# Side-chain requirements of a nanobody modelled against a bacterial nucleoside deaminase

The starting design is a 113-residue nanobody that sits across a helix, a loop and a neighbouring strand of its target, a bacterial nucleoside deaminase. All structures and outcomes here come from computation, not from measurement.

Target sequence: MKRSTEFNNFFMEEALKQAQLALDENEIPVGAIIVNRITNKVIAKAHNIVEKTKNPILHAEIVAINQSCQILSSKNLSDCDMYVTLEPCVIVKAVKLCYSKECTNGVIQFL

Starting nanobody: QVQLQESGGGLVQAGGSLRLSCAASGNIDDLYIMGWYRQAPGKEREFVAAIDDDGRTPYADSVKGRFTISRDNAKNTVYLQMNSLKPEDTAVYYCASLDDDYWGQGTQVTVSS

Predicted starting complex, target first:
Amino acid sequence: MKRSTEFNNFFMEEALKQAQLALDENEIPVGAIIVNRITNKVIAKAHNIVEKTKNPILHAEIVAINQSCQILSSKNLSDCDMYVTLEPCVIVKAVKLCYSKECTNGVIQFL
Amino acid sequence: QVQLQESGGGLVQAGGSLRLSCAASGNIDDLYIMGWYRQAPGKEREFVAAIDDDGRTPYADSVKGRFTISRDNAKNTVYLQMNSLKPEDTAVYYCASLDDDYWGQGTQVTVSS
Repeated sequence: MKRSTEFNNFFMEEALKQAQLALDENEIPVGAIIVNRITNKVIAKAHNIVEKTKNPILHAEIVAINQSCQILSSKNLSDCDMYVTLEPCVIVKAVKLCYSKECTNGVIQFL
Repeated sequence: QVQLQESGGGLVQAGGSLRLSCAASGNIDDLYIMGWYRQAPGKEREFVAAIDDDGRTPYADSVKGRFTISRDNAKNTVYLQMNSLKPEDTAVYYCASLDDDYWGQGTQVTVSS
């Protein structure tokens, strides 16, 4: 199921709003959102909270995944896409190993 | 503690126009992304249009160019202007929050040929 360029840009801008929140909190400005691919509902919105929590793994991607799993009561995100404002890092590569997905311009499609 | 109330539905001939309204009340401070969904008989509910707090407006391909979503923040109301209506647009239209789990009760739009 392919999402149009317009929708990808819309959701990436929502992720950028999350990145701005991180910047306002003196964090590295990374934001992420997780969206249901079918309904276009936003499941989770998150940003970096590493400095705030003094927890080095609480990057935007991890926070968004954790929130989504709790909201959905499931470890299965196969119906979701994640929009992240920064290019893949080590943490995003670890997510790739745990979920089958494609990554294009900060969009991670969980399979 | 958010209520969404749709209005403006009805019966219209093909090629005609309708304007739907969605008034939001209650604890509405965190309603950043609002939108419209529709459900035709025997079909799944589908996305129609959304508007965020910056005024960005994504549309479903089937309505692009014919429908316009807008927002009046002073009235806490979201509108859907529907032009060039087709029988295929016949559905119950729901106002919804895209970033929360709030739904209106729905308003019927029927487009006759």

Residues are numbered sequentially along each chain, not by an antibody scheme. On the target helix, Phe7 and Phe10 form an aromatic patch covered by the binder's Ile33, Phe47, Asp52, Arg56 and Pro58. At its margins, the binder's Asp52, Asp53 and Asp54 pair with target Lys17, and its Lys64 with target Glu6. The binder's CDR3 runs along the target loop, hydrogen bonding through its backbone to Lys41 and Val42, while its Asp99 forms a salt bridge with Lys45 on the target strand.

Each mutant is built on, and compared with, the best design so far, called the parent.

## 1. S97W

With S97W in this binder, predicted binding to the target drops sharply. In the parent, Ser97 of CDR3 hydrogen bonds through its backbone to target Lys41; the mutant has no reliably modelled position on the target. Tryptophan retains the same backbone groups, so its bulk may instead disturb the shape of CDR3.

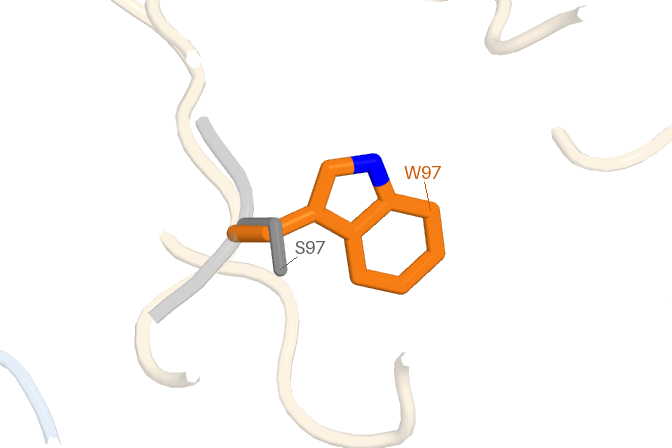
Close-up of S97W, with the old side chain gray and the new one orange; target residues, blue in other close-ups, are too distant to appear. Dashes in these pictures mark polar contacts in a single prediction; the discussion ignores those that don't recur across predictions.

## 2. I33V

With I33V, the modelled complex seems much more loosely bound. Ile33 of CDR1 rests against target Phe10 and Glu14, whereas the valine mutant cannot be placed with confidence. Valine is only one carbon smaller, which suggests that the full reach of isoleucine matters against the helix.

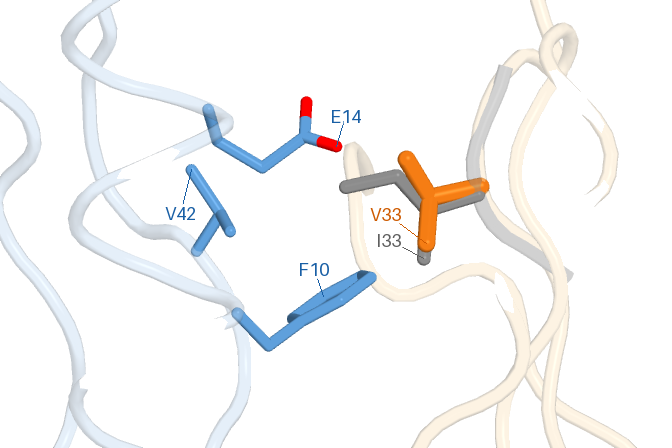
I33V beside target Phe10, Glu14 and Val42.

## 3. I28T

In the I28T mutant, predicted recognition of the target improves over the parent. Neither isoleucine nor threonine at this CDR1 position makes a lasting contact with the target, so its contacts do not explain the gain. I28T is carried forward in the new parent.

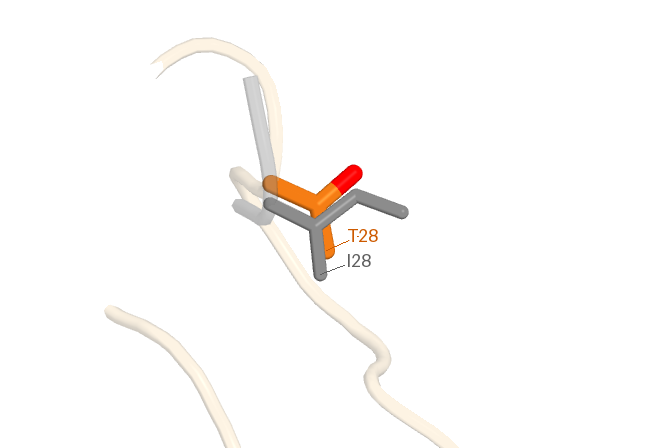
I28T, with no target residue near enough to draw.

## 4. Y32K

Making Y32K lowers predicted binding. Tyr32 of CDR1 only grazes target Lys45, as does the lysine that replaces it. The binder's Asp53 also loses its proximity to the like-charged target Glu14, which should, if anything, help. Added positive charge may be unwelcome near the target's lysines, although the contacts offer little direct evidence.

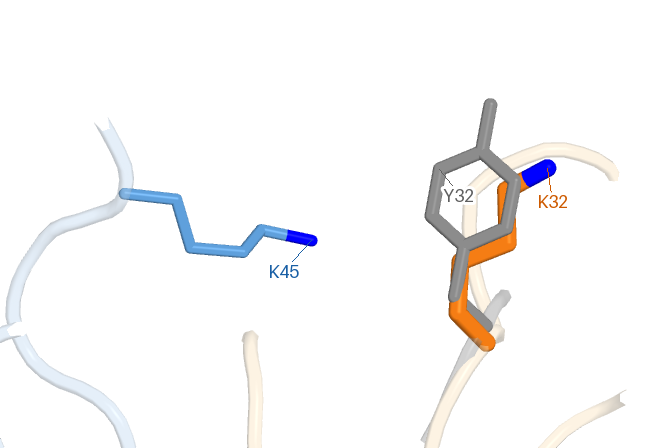
Y32K beside target Lys45.

## 5. S97Q+D99S

With S97Q+D99S, the complex is predicted to be far more loosely bound. In the parent's CDR3, the Ser97 backbone bonds to target Lys41, and Asp99 lies against target Val42 while pairing with Lys45. No dependable arrangement emerges for the mutant. Serine cannot preserve the salt bridge and glutamine adds bulk, but their effects cannot be separated here.

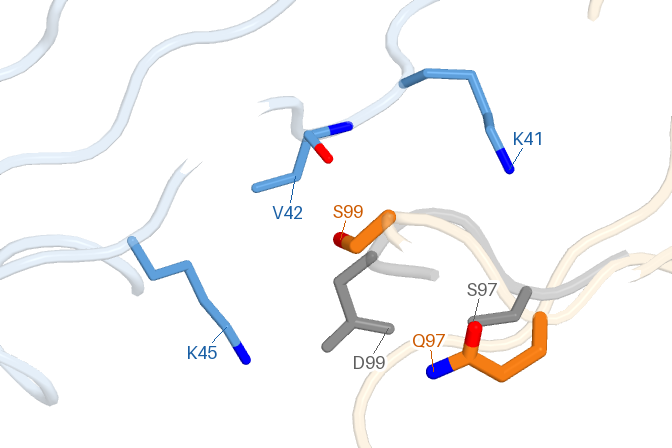
S97Q+D99S laid onto the parent's pose, with target Lys41, Val42 and Lys45.

## 6. D52T+S97G

In the D52T+S97G mutant, computed recognition is much poorer than in the parent. Asp52 of CDR2 touches target Phe10 and pairs with Lys17, though it lies near the negative Glu14; binder Ser97 supplies its backbone bond to target Lys41. The mutant's contacts are too uncertain to describe. Branched threonine may fit badly, or glycine may make CDR3 too flexible.

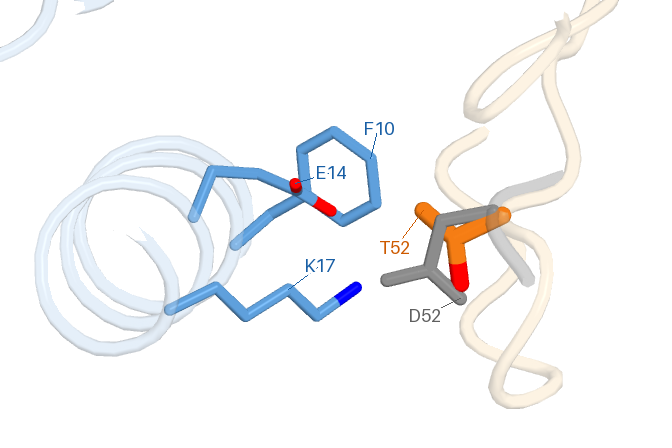
D52T from the double mutant, superimposed on the parent's pose beside target Phe10, Glu14 and Lys17.

## 7. D54Y

Introducing D54Y greatly reduces expected binding. Asp54 of CDR2 forms a salt bridge with target Lys17, and with tyrosine in its place the binder finds no convincing position. The mutation both removes a charge and adds a large ring, and this comparison alone cannot say which matters more.

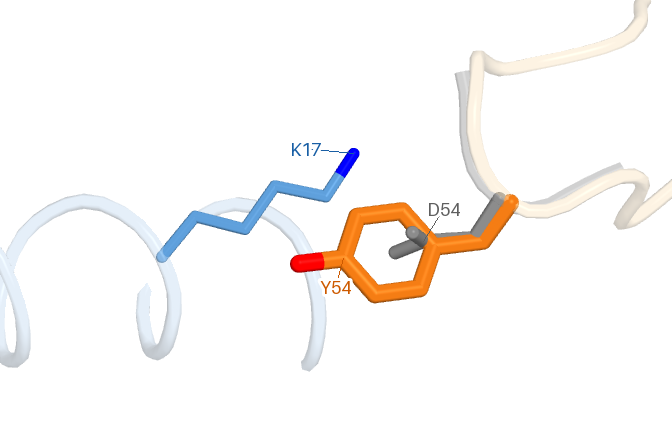
D54Y beside target Lys17.

## 8. D99A

With D99A, the modelled complex seems far less tightly bound. Alanine lacks the carboxylate with which binder Asp99 engages target Lys45, and it offers less surface to Val42. The mutant's placement is unresolved, but so small a residue is unlikely to clash, which points to the loss of a useful interaction.

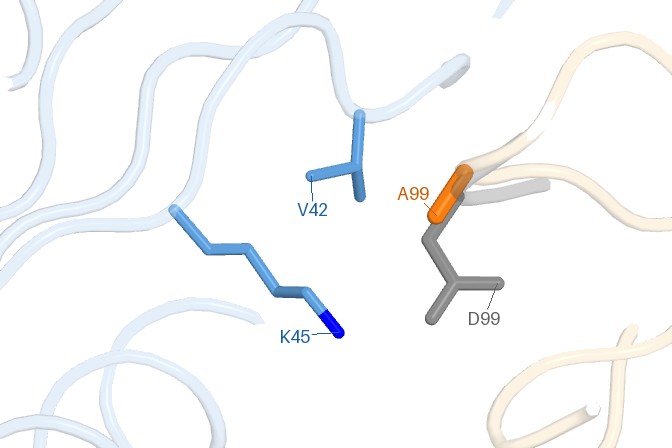
D99A laid onto the parent's pose, with target Val42 and Lys45.

## 9. D99Y

In the D99Y mutant, predicted recognition falls far below that of the parent. Tyrosine could in principle cover target Val42 more fully than aspartate does, yet no trustworthy binding mode appears. Its ring and hydroxyl seem to be no substitute for a short acid paired with target Lys45.

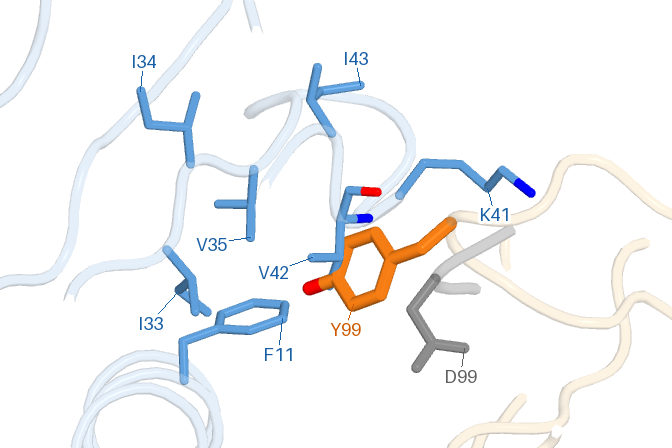
D99Y superimposed on the parent's pose, among target residues including Phe11, Lys41, Val42 and Ile43.

## 10. P58S+Y59R

When P58S+Y59R is introduced, computed binding goes down steeply. In the parent's CDR2, Pro58 sits against target Phe7 and Phe10, while Tyr59 only brushes target Glu6 and Phe7. The mutant has no well-defined interface. Polar serine may suit the aromatic patch poorly, but the new arginine could also be responsible.

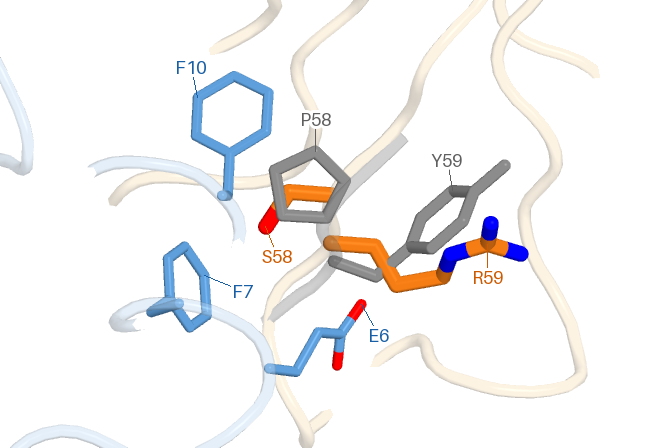
P58S+Y59R laid onto the parent's pose, with target Glu6, Phe7 and Phe10.

## 11. D99F

With D99F, the complex is expected to be much more loosely bound. The contacts of binder Asp99 with target Val42 and Lys45 again give way to an uncertain placement. Alanine, tyrosine and phenylalanine all fare badly here despite their differences, so the missing negative charge is the simplest shared explanation.

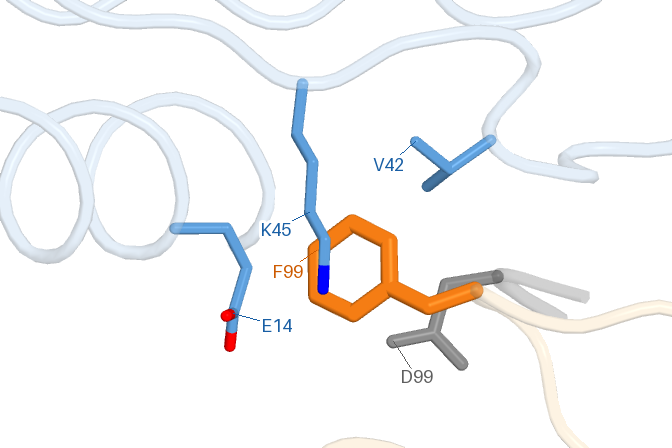
D99F beside target Glu14, Val42 and Lys45.

## 12. D100T

In the D100T mutant, modelled recognition is far poorer than in the parent. Asp100 of CDR3 bonds to target Lys41 through its backbone, which threonine could also do, yet the mutant cannot be positioned reliably. That contact does not explain the loss; aspartate may help maintain the loop's conformation.

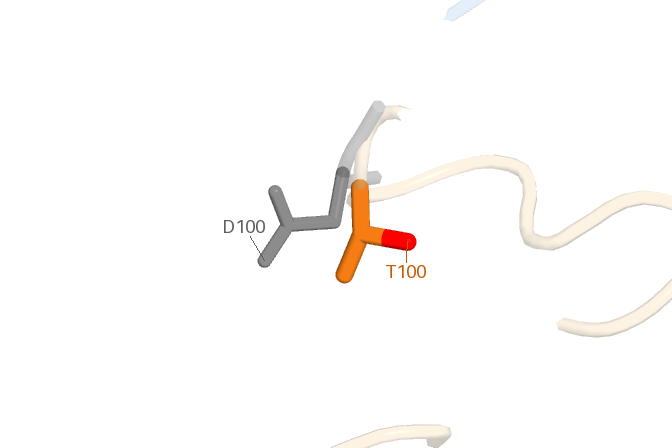
D100T, with no target residue close enough to show.

## 13. D52N

Making D52N raises predicted binding. Asparagine keeps the contact with target Phe10, gives up the salt bridge to Lys17, and turns a like-charge approach to Glu14 into a hydrogen bond. Its amide is about the size of the carboxylate but can donate hydrogen bonds, which probably suits a site beside glutamate.

Nearby, binder Arg56 loses a hydrogen bond to the backbone of target Phe10 and a salt bridge with Glu14, but also escapes the like charge of Lys17. The gain may reflect this whole exchange. D52N joins I28T in the parent.

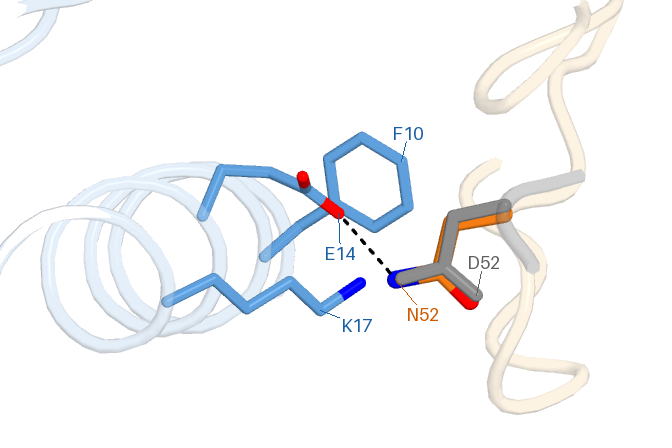
D52N beside target Phe10, Glu14 and Lys17.

## 14. L98Y

With L98Y, the computed complex seems far more loosely bound. Leu98 of CDR3 shares a backbone-to-backbone hydrogen bond with target Val42, and no credible arrangement is found with tyrosine. Such a bond requires the chains to lie close together, which the larger ring may prevent.

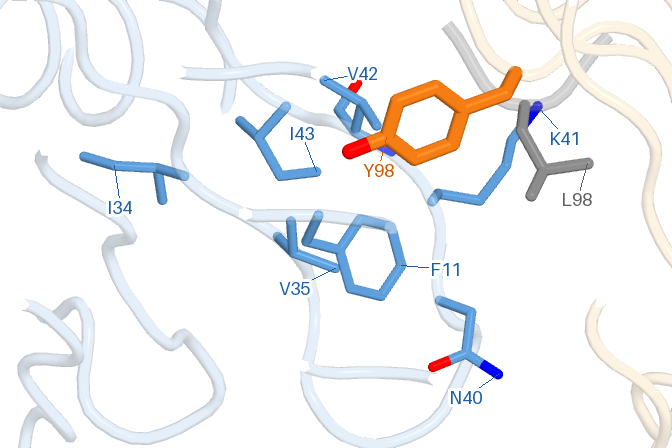
L98Y laid onto the parent's pose, among target residues including Phe11, Asn40, Lys41 and Val42.

## 15. Y32D+P58L

In the Y32D+P58L mutant, predicted recognition is better than in the parent. Where binder Tyr32 merely skims target Lys45, Asp32 forms a salt bridge with target Lys17, although it also approaches the negative Glu14. Binder Leu58 keeps proline's contacts with target Glu6, Phe7 and Phe10 and extends to Phe11. Binder Asp99 additionally packs against target Lys45.

Leucine plausibly fills the aromatic patch more completely, and a benefit from an acid at position 32 would agree with the setback from lysine there. Neither mutation is tested alone, so neither can take the credit. Both are carried forward.

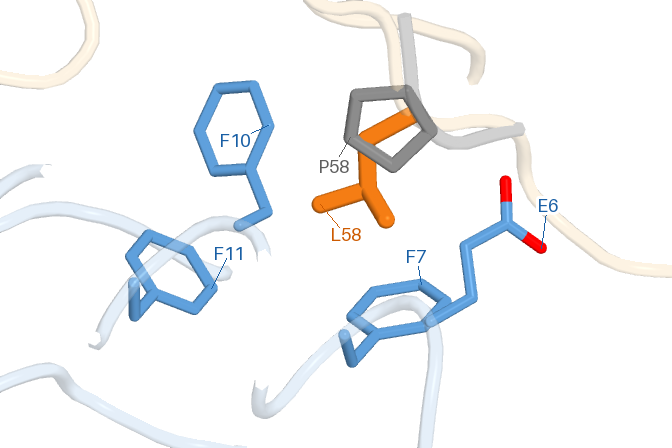
P58L beside target Glu6, Phe7, Phe10 and Phe11.

## 16. D30S+D54S

When D30S+D54S is introduced, predicted binding stays about the same. Position 30 of CDR1 has no persistent target contact before or after. In CDR2, position 54 trades its salt bridge with target Lys17 for a hydrogen bond to Glu13. Binder Asn52 also gains a hydrogen bond to that glutamate, while binder Arg56 stops packing against it.

The charge at position 54 therefore seems dispensable in this parent, where Asp32 also reaches target Lys17. The earlier loss with D54Y may owe more to bulk, though it arises in a different parent. Neither serine is kept.

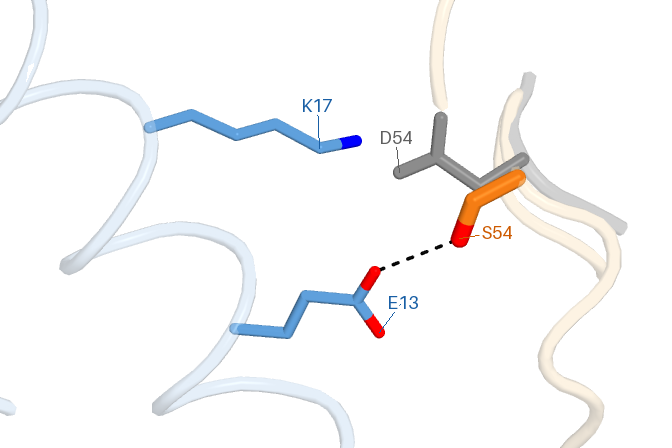
D54S beside target Glu13 and Lys17.

## 17. D30S

With D30S alone, the modelled complex seems about as tightly bound as the parent. Neither residue engages the target steadily, and binder Asp99 loses its packing against target Lys45 at no evident cost. This suggests that D30S is not masking a large effect of D54S in the preceding mutant. The parent is retained.

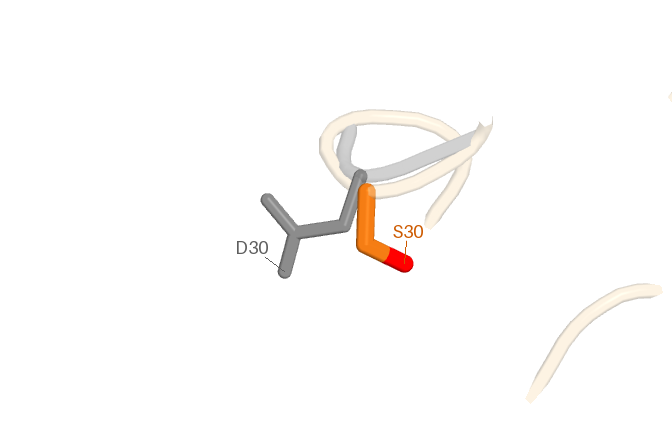
D30S, with no target residue within drawing range.

## The resulting design and what the target favors

The best design overall is I28T+Y32D+D52N+P58L. It is predicted to bind far better than the starting nanobody, although its interface is modelled with only moderate confidence.

Final nanobody: QVQLQESGGGLVQAGGSLRLSCAASGNTDDLDIMGWYRQAPGKEREFVAAINDDGRTLYADSVKGRFTISRDNAKNTVYLQMNSLKPEDTAVYYCASLDDDYWGQGTQVTVSS

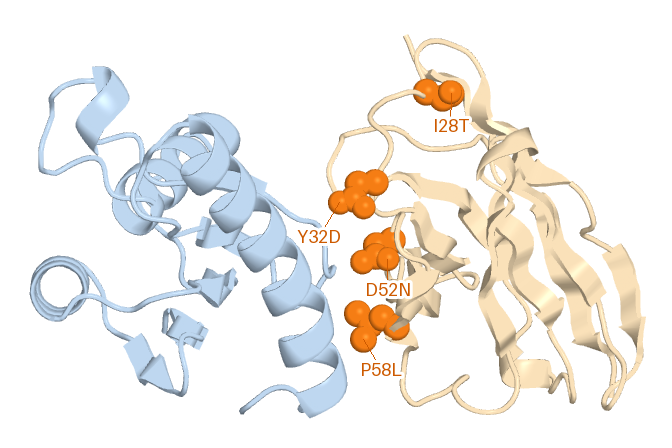
The whole final complex, with the target pale blue, the binder pale orange and the side chains that differ from the start as orange spheres.

Over the target's Phe7, Phe10 and Phe11, the predictions favor well-fitted nonpolar side chains: the binder's Ile33, Phe47 and Leu58, the last supported only in combination with Asp32. Where target Glu14 and Lys17 lie together, they favor acids at binder positions 32 and 53 facing the lysine, but a neutral amide at 52 beside the glutamate. Position 54 accepts a small polar residue, either aspartate or serine. Away from the interface, threonine is preferred to isoleucine at 28 for reasons that remain unclear.

Along the target loop and strand, the predictions favor the original CDR3, with Ser97, Leu98 and Asp100 presenting their backbone to target Lys41 and Val42, and Asp99 pairing with target Lys45. The framework contacts from binder Tyr37 to target Thr39 and from binder Lys64 to target Glu6 persist but are untested, as are those of binder Phe47 and Asp53.

The predictions argue against large aromatic residues at binder positions 54, 97, 98 and 99, a shorter side chain at 33, lysine at 32, threonine at 100, and loss of the acid at 99.